Exploring antibody changes against a DUF86 domain-containing protein

The target is a DUF86 domain-containing protein from Rhizobiaceae, with the sequence: MNDTSLVEHLLLMQEMAHDAEEFCADFDDAQFLADRKTQQACILNLLIMGECSARILKEQPAFADVFPHIPYRDMKGMRNHIAHGFSTLNLETIWATLDQFLPNVISILPAAIEAAIRYENDL

The starting antibody Fv, with each chain numbered sequentially, is: VH: QVQLEQSGAEVKKPGSSVKVSCKASGPYFTKFNISWVRQAPGQGLEWMGRIDPGNGETNYAQKFQGRVTFTADKSTATSYMELRSLKSEDTAVYYCARAIPYYYGEALTVWGLGTTVTVSS VL: DIVMTQSPLSLPVIPGEPASISCRSSQSLLTRRGINLLDWYLQKPGQSPQLLIYLASIRASGVPDRFSGSGSGTDFTLTISRVEAEDVGVYYCLQTLPDSPYTFGGGTKLEIK

Folding the sequences together gives this model.
């Protein structure tokens, strides 16, 4: 990860978000709560998305200021919760994140990626 | 700033071929698909297909299958569209566009200025 | 191929008035969780196309808020709340379903009366 750029963090975030949507595409909450394989796959993707957000906040805080539509601190907090509290994770909360939060992030990522490309070109 | 720079206008005879270039600026050439879209005089936009510059995979609209080849050169960050067996109906402006994926689809967020290809006898 | 039908073909407007452009798809563009794979583009006179709206309703970067997109499934609408002179050009919808070639609508020419 030593050479990972702002745009590459956002592309990884997008890939993880799209994969998580696909993993649980036909699920309702009861199906998600019963399927440990899908739970673990989606949680990993959320963790990676949160790590991407934490890296952007640390390495490119000026970009985070000019493109505030991504909820960077919420996603960093999500990463911290997953990484440090894994044995106590609330799967209903994870499902709510996948069902309600994730689609909003997916919808804003194309604009974020284009903004990041322009931001890096202007440096 | 011009993000996709296309090659200049071409005048071709029927039966020949044309190769249009599309050079991307910046370090992200392999990260995004390039679509090719053409527009005949006075007509609408027509999607020809796309290429993944990272792995060379292509997807062509059926109308162009067998007559078009997309290629990408990573070392020059340049995509190419070659259209063979030209007909007068192929007279058009040819655009390249960079795609940003969203879910299963993609948006054509940055467009080249277009390359006019005229096919006349 | 998925057929995209736009109406009207030509739309003369008075500056300051609203405009509405329709796009109809021969099959549903709706994927799960309410995600519609339908985009809108504007080609101003003498220019390359530019993205206006993606995912049926999300404005691209730099697009004024007088542009809005709505609709789902097979029926989509682009609305301009107050047309300005700079909005003249041809508007195209595009579907990007993964299992079919992408297809544009036939275009709607917006022009000032």
């Amino acid at each position: 990860m030593n050479d990972t750029s702002l745009v590459e963090h956002l592309l990884l975030m997008q890939e993880m978000a799209h994969d998580a949507e696909e993993f649980c595409a036909d699920f309702d909450d009861a199906q998600f709560l019963a399927d440990r394989k899908t739970q673990q796959a989606c949680i990993l993707n959320l963790l990676i998305m949160g790590e991407c957000s934490a890296r952007i906040l640390k390495e490119q805080p000026a970009f985070a200021d000019v493109f505030p539509h991504i909820p960077y601190r919420d996603m960093k907090g999500m990463r911290n919760h997953i990484a440090h509290g894994f044995s106590t994770l609330n799967l209903e909360t994870i499902w709510a994140t996948l069902d309600q939060f994730l689609p909003n992030v997916i919808s804003i990522l194309p604009a974020a990626i284009e903004a990041a490309i322009r931001y890096e070109n202007d440096l | 700033q011009v993000q996709l720079e296309q090659s200049g206008a071409e005048v071709k005879k029927p039966g020949s071929s044309v190769k249009v270039s599309c050079k991307a600026s910046g370090p992200y050439f392999t990260k995004f698909n390039i679509s090719w879209v053409r527009q005949a005089p006075g007509q609408g936009l027509e999607w020809m297909g796309r290429i993944d510059p990272g792995n060379g995979e292509t997807n062509y609209a059926q109308k162009f299958q067998g007559r078009v080849t997309f290629t990408a050169d990573k070392s020059t960050a340049t995509s190419y569209m070659e259209l063979r067996s030209l007909k007068s109906e192929d007279t058009a402006v040819y655009y390249c566009a960079r795609a940003i994926p969203y879910y299963y689809g993609e948006a054509l967020t940055v467009w080249g200025l277009g390359t006019t290809v005229t096919v006349s006898s | 191929d998925i057929v995209m039908t736009q109406s009207p073909l030509s739309l003369p407007v008075i500056p300051g008035e609203p405009a509405s452009i329709s796009c109809r798809s021969s099959q549903s563009l709706l994927t799960r969780r309410g995600i519609n794979l339908l985009d809108w583009y504007l080609q101003k006179p003498g220019q390359s196309p530019q993205l206006l709206i993606y995912l049926a309703s999300i404005r691209a970067s730099g697009v004024p808020d007088r542009f809005s997109g709505s609709g789902s499934g097979t029926d989509f609408t682009l609305t301009i709340s107050r047309v300005e002179a700079e909005d003249v050009g041809v508007y195209y919808c595009l579907q990007t379903l993964p299992d079919s070639p992408y297809t544009f609508g036939g275009g709607t020419k917006l022009e000032i009366k």

All structures and outcomes here come from a prediction model rather than measurement, so real binding may differ.

What happens when L:T31L puts a leucine into CDR-L1? (H: and L: mark the antibody's heavy and light chains, and residues without a prefix are the target's.)

Result: The mutant ranks higher than the starting design. Neither the small, polar threonine nor the hydrophobic leucine makes a steady contact with the target, and nearby L:R33 loses a hydrogen bond to the backbone of L98. The contacts do not explain the gain, which may come from the shape of the loop. This mutant becomes the reference, the best design so far, on which new changes are made.

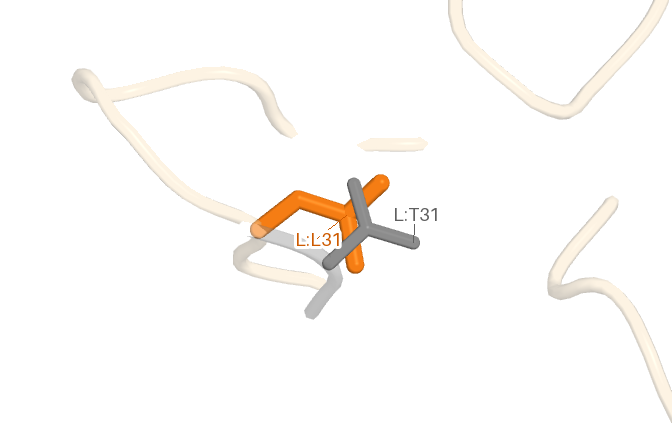
The change L:T31L, with the old side chain in gray and the new one in orange; target residues are blue in the close-ups, but none is near enough to appear here. Dashes in these pictures mark polar contacts in a single prediction; only those that persist from model to model count as bonds in the text.

How does the design respond to L:D99S, which removes a negative charge from CDR-L3?

Result: The ranking stays about the same. Neither aspartate nor serine engages the target steadily, so there is no direct interaction to gain or lose. The reference keeps L:D99.

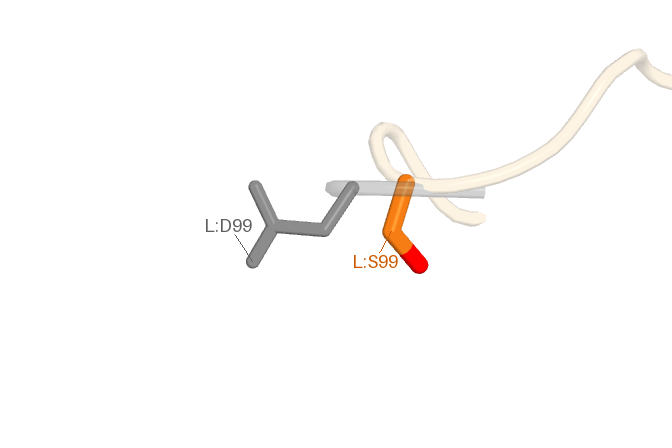
The change L:D99S, with no target residue close enough to be drawn.

What follows from combining H:K31R in CDR-H1 with L:I58T in CDR-L2?

Result: The modelled interface improves. H:K31 rests against L11, and arginine keeps that contact while adding a salt bridge to E8 on the same helix. Its longer reach and broad charged tip suit a spot where a carboxylate lies beside a hydrophobic side chain. At L:58, isoleucine and threonine both only graze S107. The new salt bridge is the likelier source of the gain, although the two changes are not tested separately. Both enter the reference.

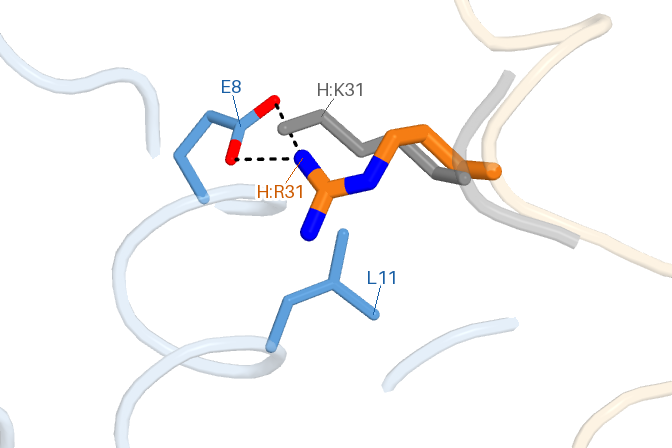
The change H:K31R, shown with target residues E8 and L11.

What is the effect of replacing two arginines, through H:R98S at the base of CDR-H3 and L:R33Y in CDR-L1?

Result: This mutant ranks far lower, and the model cannot place it reliably on the target. In the reference, H:R98 forms a salt bridge with E114 and touches I117. L:R33 lies along E21, forms salt bridges with E21 and the target's D99, and donates a hydrogen bond to the backbone of C24. Neither serine nor tyrosine can supply a positive charge, so the pair plausibly removes anchors at two acidic sites. The share due to each is unknown, and both arginines stay.

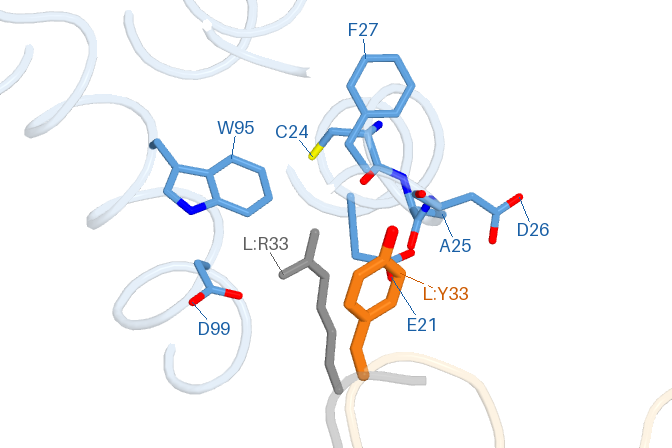
The change L:R33Y, laid onto the earlier design's pose, with target residues including E21, C24, A25 and D99.

How do H:Y104S and H:T109V, both in CDR-H3, affect the design?

Result: The modelled interface is about as good as before. H:Y104 only brushes E21 and E22, and serine makes no steady contact. Valine has the branched shape of H:T109 without its hydroxyl, so it still sits against E114 but cannot hydrogen bond to it. H:Q3 gains a hydrogen bond to E114, which may compensate. Elsewhere, H:Y102 loses contact with P110, and L:R33 loses its close fit against E21 and its bond to C24. Neither change is kept.

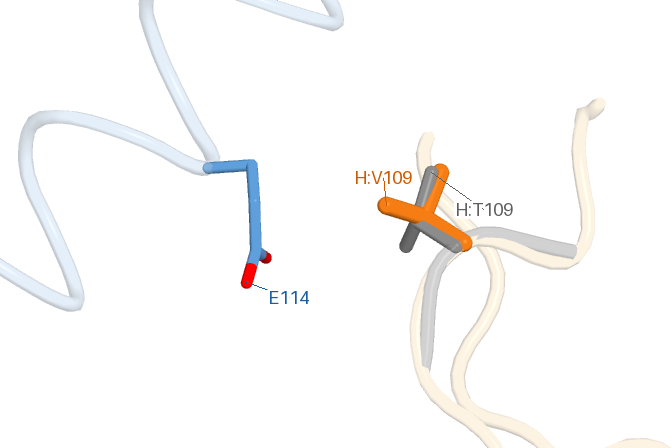
The change H:T109V, shown with target residue E114.

Where does the design rank with H:A99G and H:Y104E, another pair in CDR-H3?

Result: It ranks higher, for reasons the contacts do not reveal. H:99 has no steady target contact as alanine or glycine. The glutamate at H:104 replaces a marginal tyrosine contact with a negative charge near E22, which would normally be unfavorable. H:Y102 also leaves P110, and L:R33 loses both its packing and its salt bridge with E21. Glycine may let the loop adopt a better backbone shape, but that is conjecture. Both changes are carried forward.

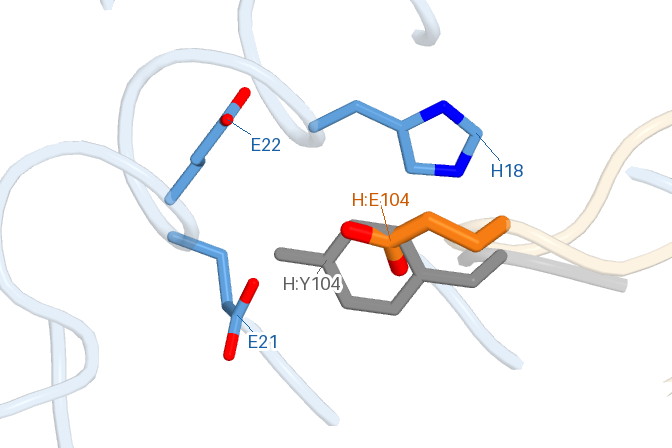
The change H:Y104E, shown with target residues H18, E21 and E22.

What does the model make of H:Y28L in CDR-H1 together with H:T109K in CDR-H3?

Result: The pair is predicted to destabilize the complex severely, leaving no dependable binding arrangement. H:Y28 hydrogen bonds to S5 and E120 while lying against V7, E8 and E120. Leucine offers neither the hydroxyl nor the broad ring for this work. H:T109 touches E114 and hydrogen bonds to it. Lysine has a complementary charge but may be too long for that space. Since valine is tolerated at H:109 in an earlier mutant, losing the threonine hydroxyl seems an insufficient explanation; the missing tyrosine, the added lysine or both could be responsible. The reference is unchanged.

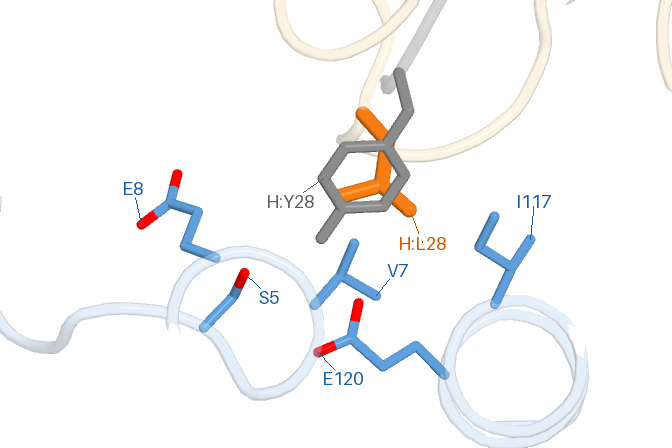
The change H:Y28L, shown with target residues S5, V7, E8, I117 and E120.

What does L:D99S do when it is made on the current reference?

Result: Again the ranking hardly moves. This CDR-L3 position still has no steady target contact with either side chain, and the same outcome in two backgrounds suggests that its charge matters little. The aspartate remains.

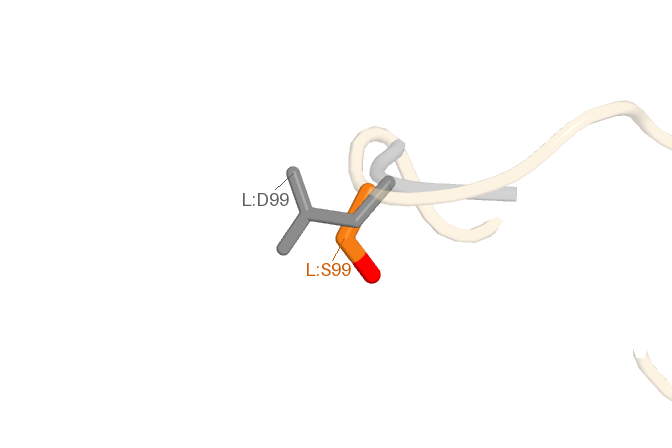
The change L:D99S on the current reference, with no target residue near enough to be shown.

What happens when H:Y102R and H:Y103T replace neighboring tyrosines in CDR-H3?

Result: The modelled interface deteriorates sharply. H:Y102 makes only glancing contact with H18 and P110, whereas arginine settles against P110. Threonine at H:103 preserves the backbone hydrogen bond to H18 but loses the tyrosine's contacts with E21 and I106. L:Y54 gains contact with A111, including a bond to its backbone, without rescuing the mutant. A reasonable inference is that threonine is too small to fill the space between two target helices, though the arginine could also be harmful. Both tyrosines are retained.

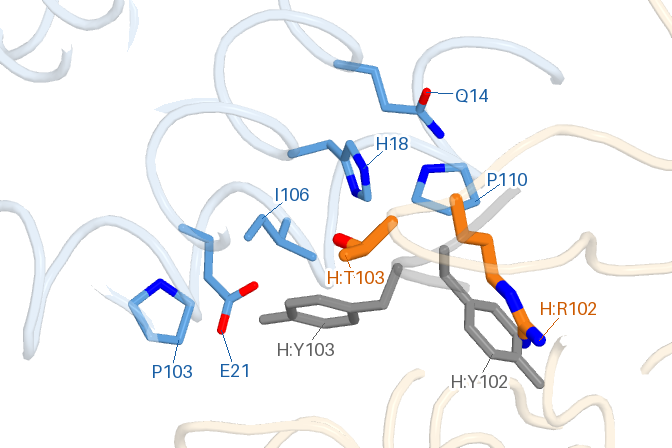
The changes H:Y102R and H:Y103T, shown with target residues Q14, H18, E21, P103, I106 and P110.

How does the design fare with H:P101L in CDR-H3 and L:T96V in CDR-L3?

Result: Together they are predicted to stabilize the complex. H:101 hydrogen bonds to Q14 through its backbone, and that bond survives the switch to leucine. L:96 makes no steady target contact before or after. The one addition is a hydrogen bond from the framework residue L:Y54 to the backbone of A111. That bond also appears in the much poorer preceding mutant, so it is no guarantee of improvement. Removing proline's constraint or altering the antibody's internal packing may help. Both changes join the reference.

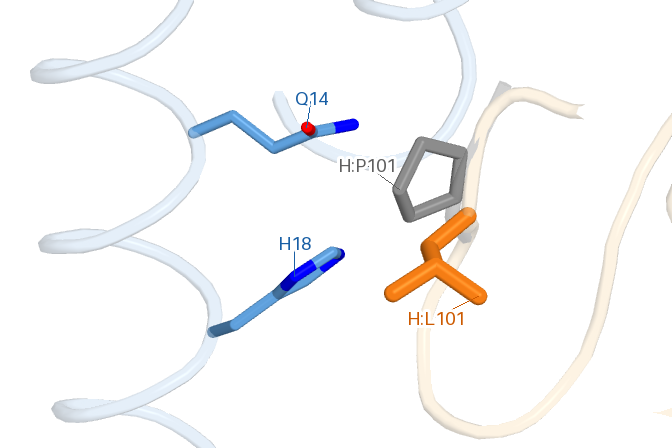
The change H:P101L, shown with target residues Q14 and H18.

What is the outcome of H:R98V at the base of CDR-H3, combined with L:S61T in CDR-L2?

Result: The mutant falls far below the reference. Valine loses the salt bridge to E114 and makes no steady contact of its own. H:T109 also loses its hydrogen bond to E114, and H:Y28 no longer rests against E8 and E120. There are additions: threonine at L:61 bonds to the backbone of A111, which serine only skims, and H:V2 meets I117, R118 and N121. These evidently do not make up the difference. Both mutants lacking H:R98 rank far lower, which points to its pairing with E114 as an anchor, although each carries a second change. Neither change is adopted.

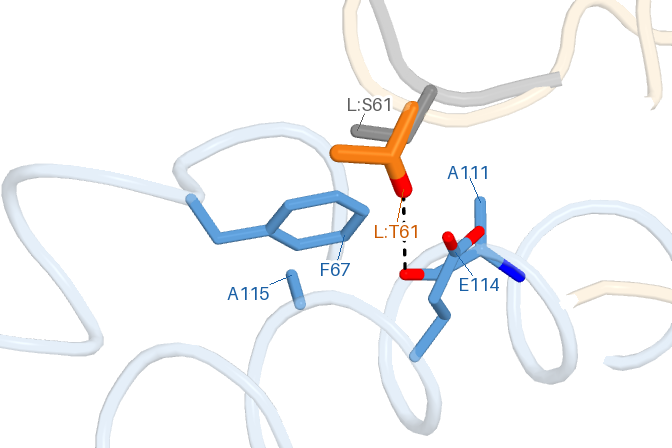
The change L:S61T, shown with target residues F67, A111, E114 and A115.

What does L:L55I, an exchange of isomeric side chains in CDR-L2, do to the ranking?

Result: It makes no appreciable difference. Leucine and isoleucine both lie against S107, suggesting that this contact tolerates either branching pattern. L:Y54 loses its bond to A111 at no clear cost. The reference keeps the leucine.

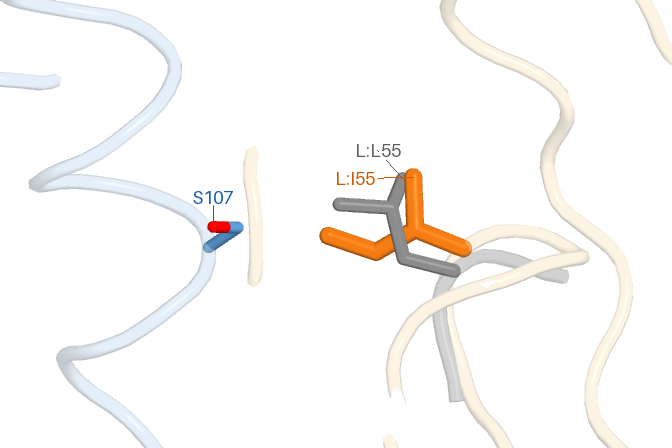
The change L:L55I, shown with target residue S107.

How does a mutant with H:R31Y in CDR-H1 and L:V96S in CDR-L3 compare?

Result: It ranks lower. Tyrosine touches both E8 and L11, but offers E8 a neutral hydrogen bond in place of arginine's salt bridge. H:Y28 loses its contact with E8, and L:Y54 its bond to A111. L:96 still has no steady target contact. The outcome fits a preference for charge pairing at E8, though serine might also disturb the antibody internally. The reference stands.

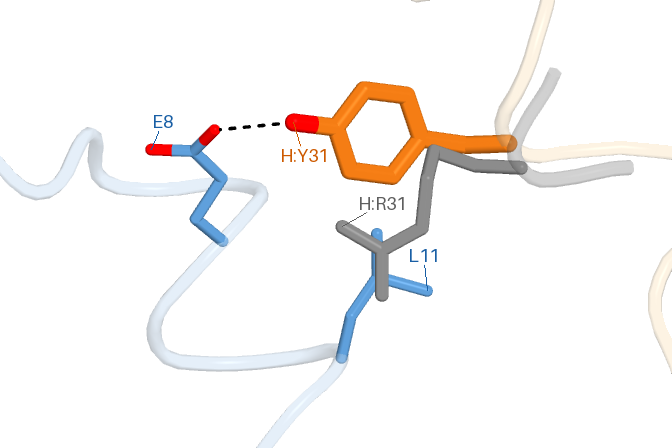
The change H:R31Y, shown with target residues E8 and L11.

What comes of pairing H:R31L in CDR-H1 with H:Y103W in CDR-H3?

Result: The modelled interface deteriorates greatly, and the antibody's placement becomes uncertain. Leucine could in principle match arginine's contact with L11, but it cannot form the salt bridge to E8. H:Y103 fits against E21 and I106 while its backbone bonds to H18, and the larger tryptophan may not fit the same space. Either change could account for the drop, and neither is kept.

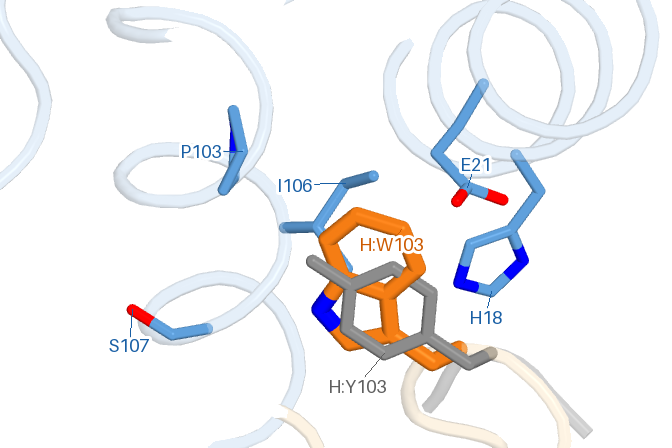
The change H:Y103W, laid onto the earlier design's pose, with target residues H18, E21, P103, I106 and S107.

The best design overall is the reference established by H:P101L and L:T96V, which also carries L:T31L, H:K31R, L:I58T, H:A99G and H:Y104E. It ranks far higher than the starting design, and its interface is predicted with confidence.

Its sequence is: VH: QVQLEQSGAEVKKPGSSVKVSCKASGPYFTRFNISWVRQAPGQGLEWMGRIDPGNGETNYAQKFQGRVTFTADKSTATSYMELRSLKSEDTAVYYCARGILYYEGEALTVWGLGTTVTVSS VL: DIVMTQSPLSLPVIPGEPASISCRSSQSLLLRRGINLLDWYLQKPGQSPQLLIYLASTRASGVPDRFSGSGSGTDFTLTISRVEAEDVGVYYCLQVLPDSPYTFGGGTKLEIK

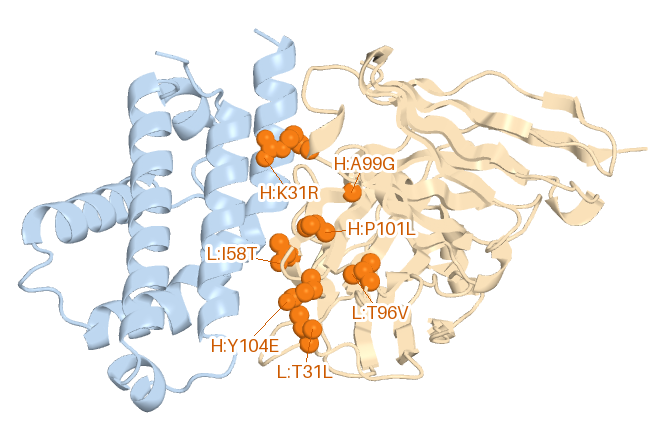
The whole final complex, with the target in pale blue, the antibody in pale orange and the side chains that differ from the start as orange spheres.

Against this largely helical surface, the predictions favor arginines facing the target's acidic residues. H:R98 pairs with E114 and H:R31 with E8, while L:R32 reaches E21 and L:R33 reaches the target's D99. They also favor keeping tyrosine at H:28, against S5, V7, E8 and E120, and at H:103, against E21 and I106. Because these preferences rest on paired changes or on contacts alone, each is an inference.

Hydrophobic side chains cover the middle of the site, with H:F32 on L11, I113 and I117, and H:I100 on P110 and I113. L:Y54 and L:L55 cover the region around S107. Of these four positions, only L:55 is varied, and it accepts isoleucine. The backbone at H:101 and H:103 bonds to Q14 and H18, and a small branched residue at H:109 suits the space beside E114.

The predictions argue against removing the positive charges opposite E8 and E114, replacing H:Y28 with an aliphatic residue, or making H:103 much smaller or larger. Positive charge is no general remedy, since the mutants adding it at H:102 or H:109 rank far lower. Positions with little direct contact remain worth varying, as several gains involve them, but the model favors doing so while the arginine and tyrosine anchors stay in place.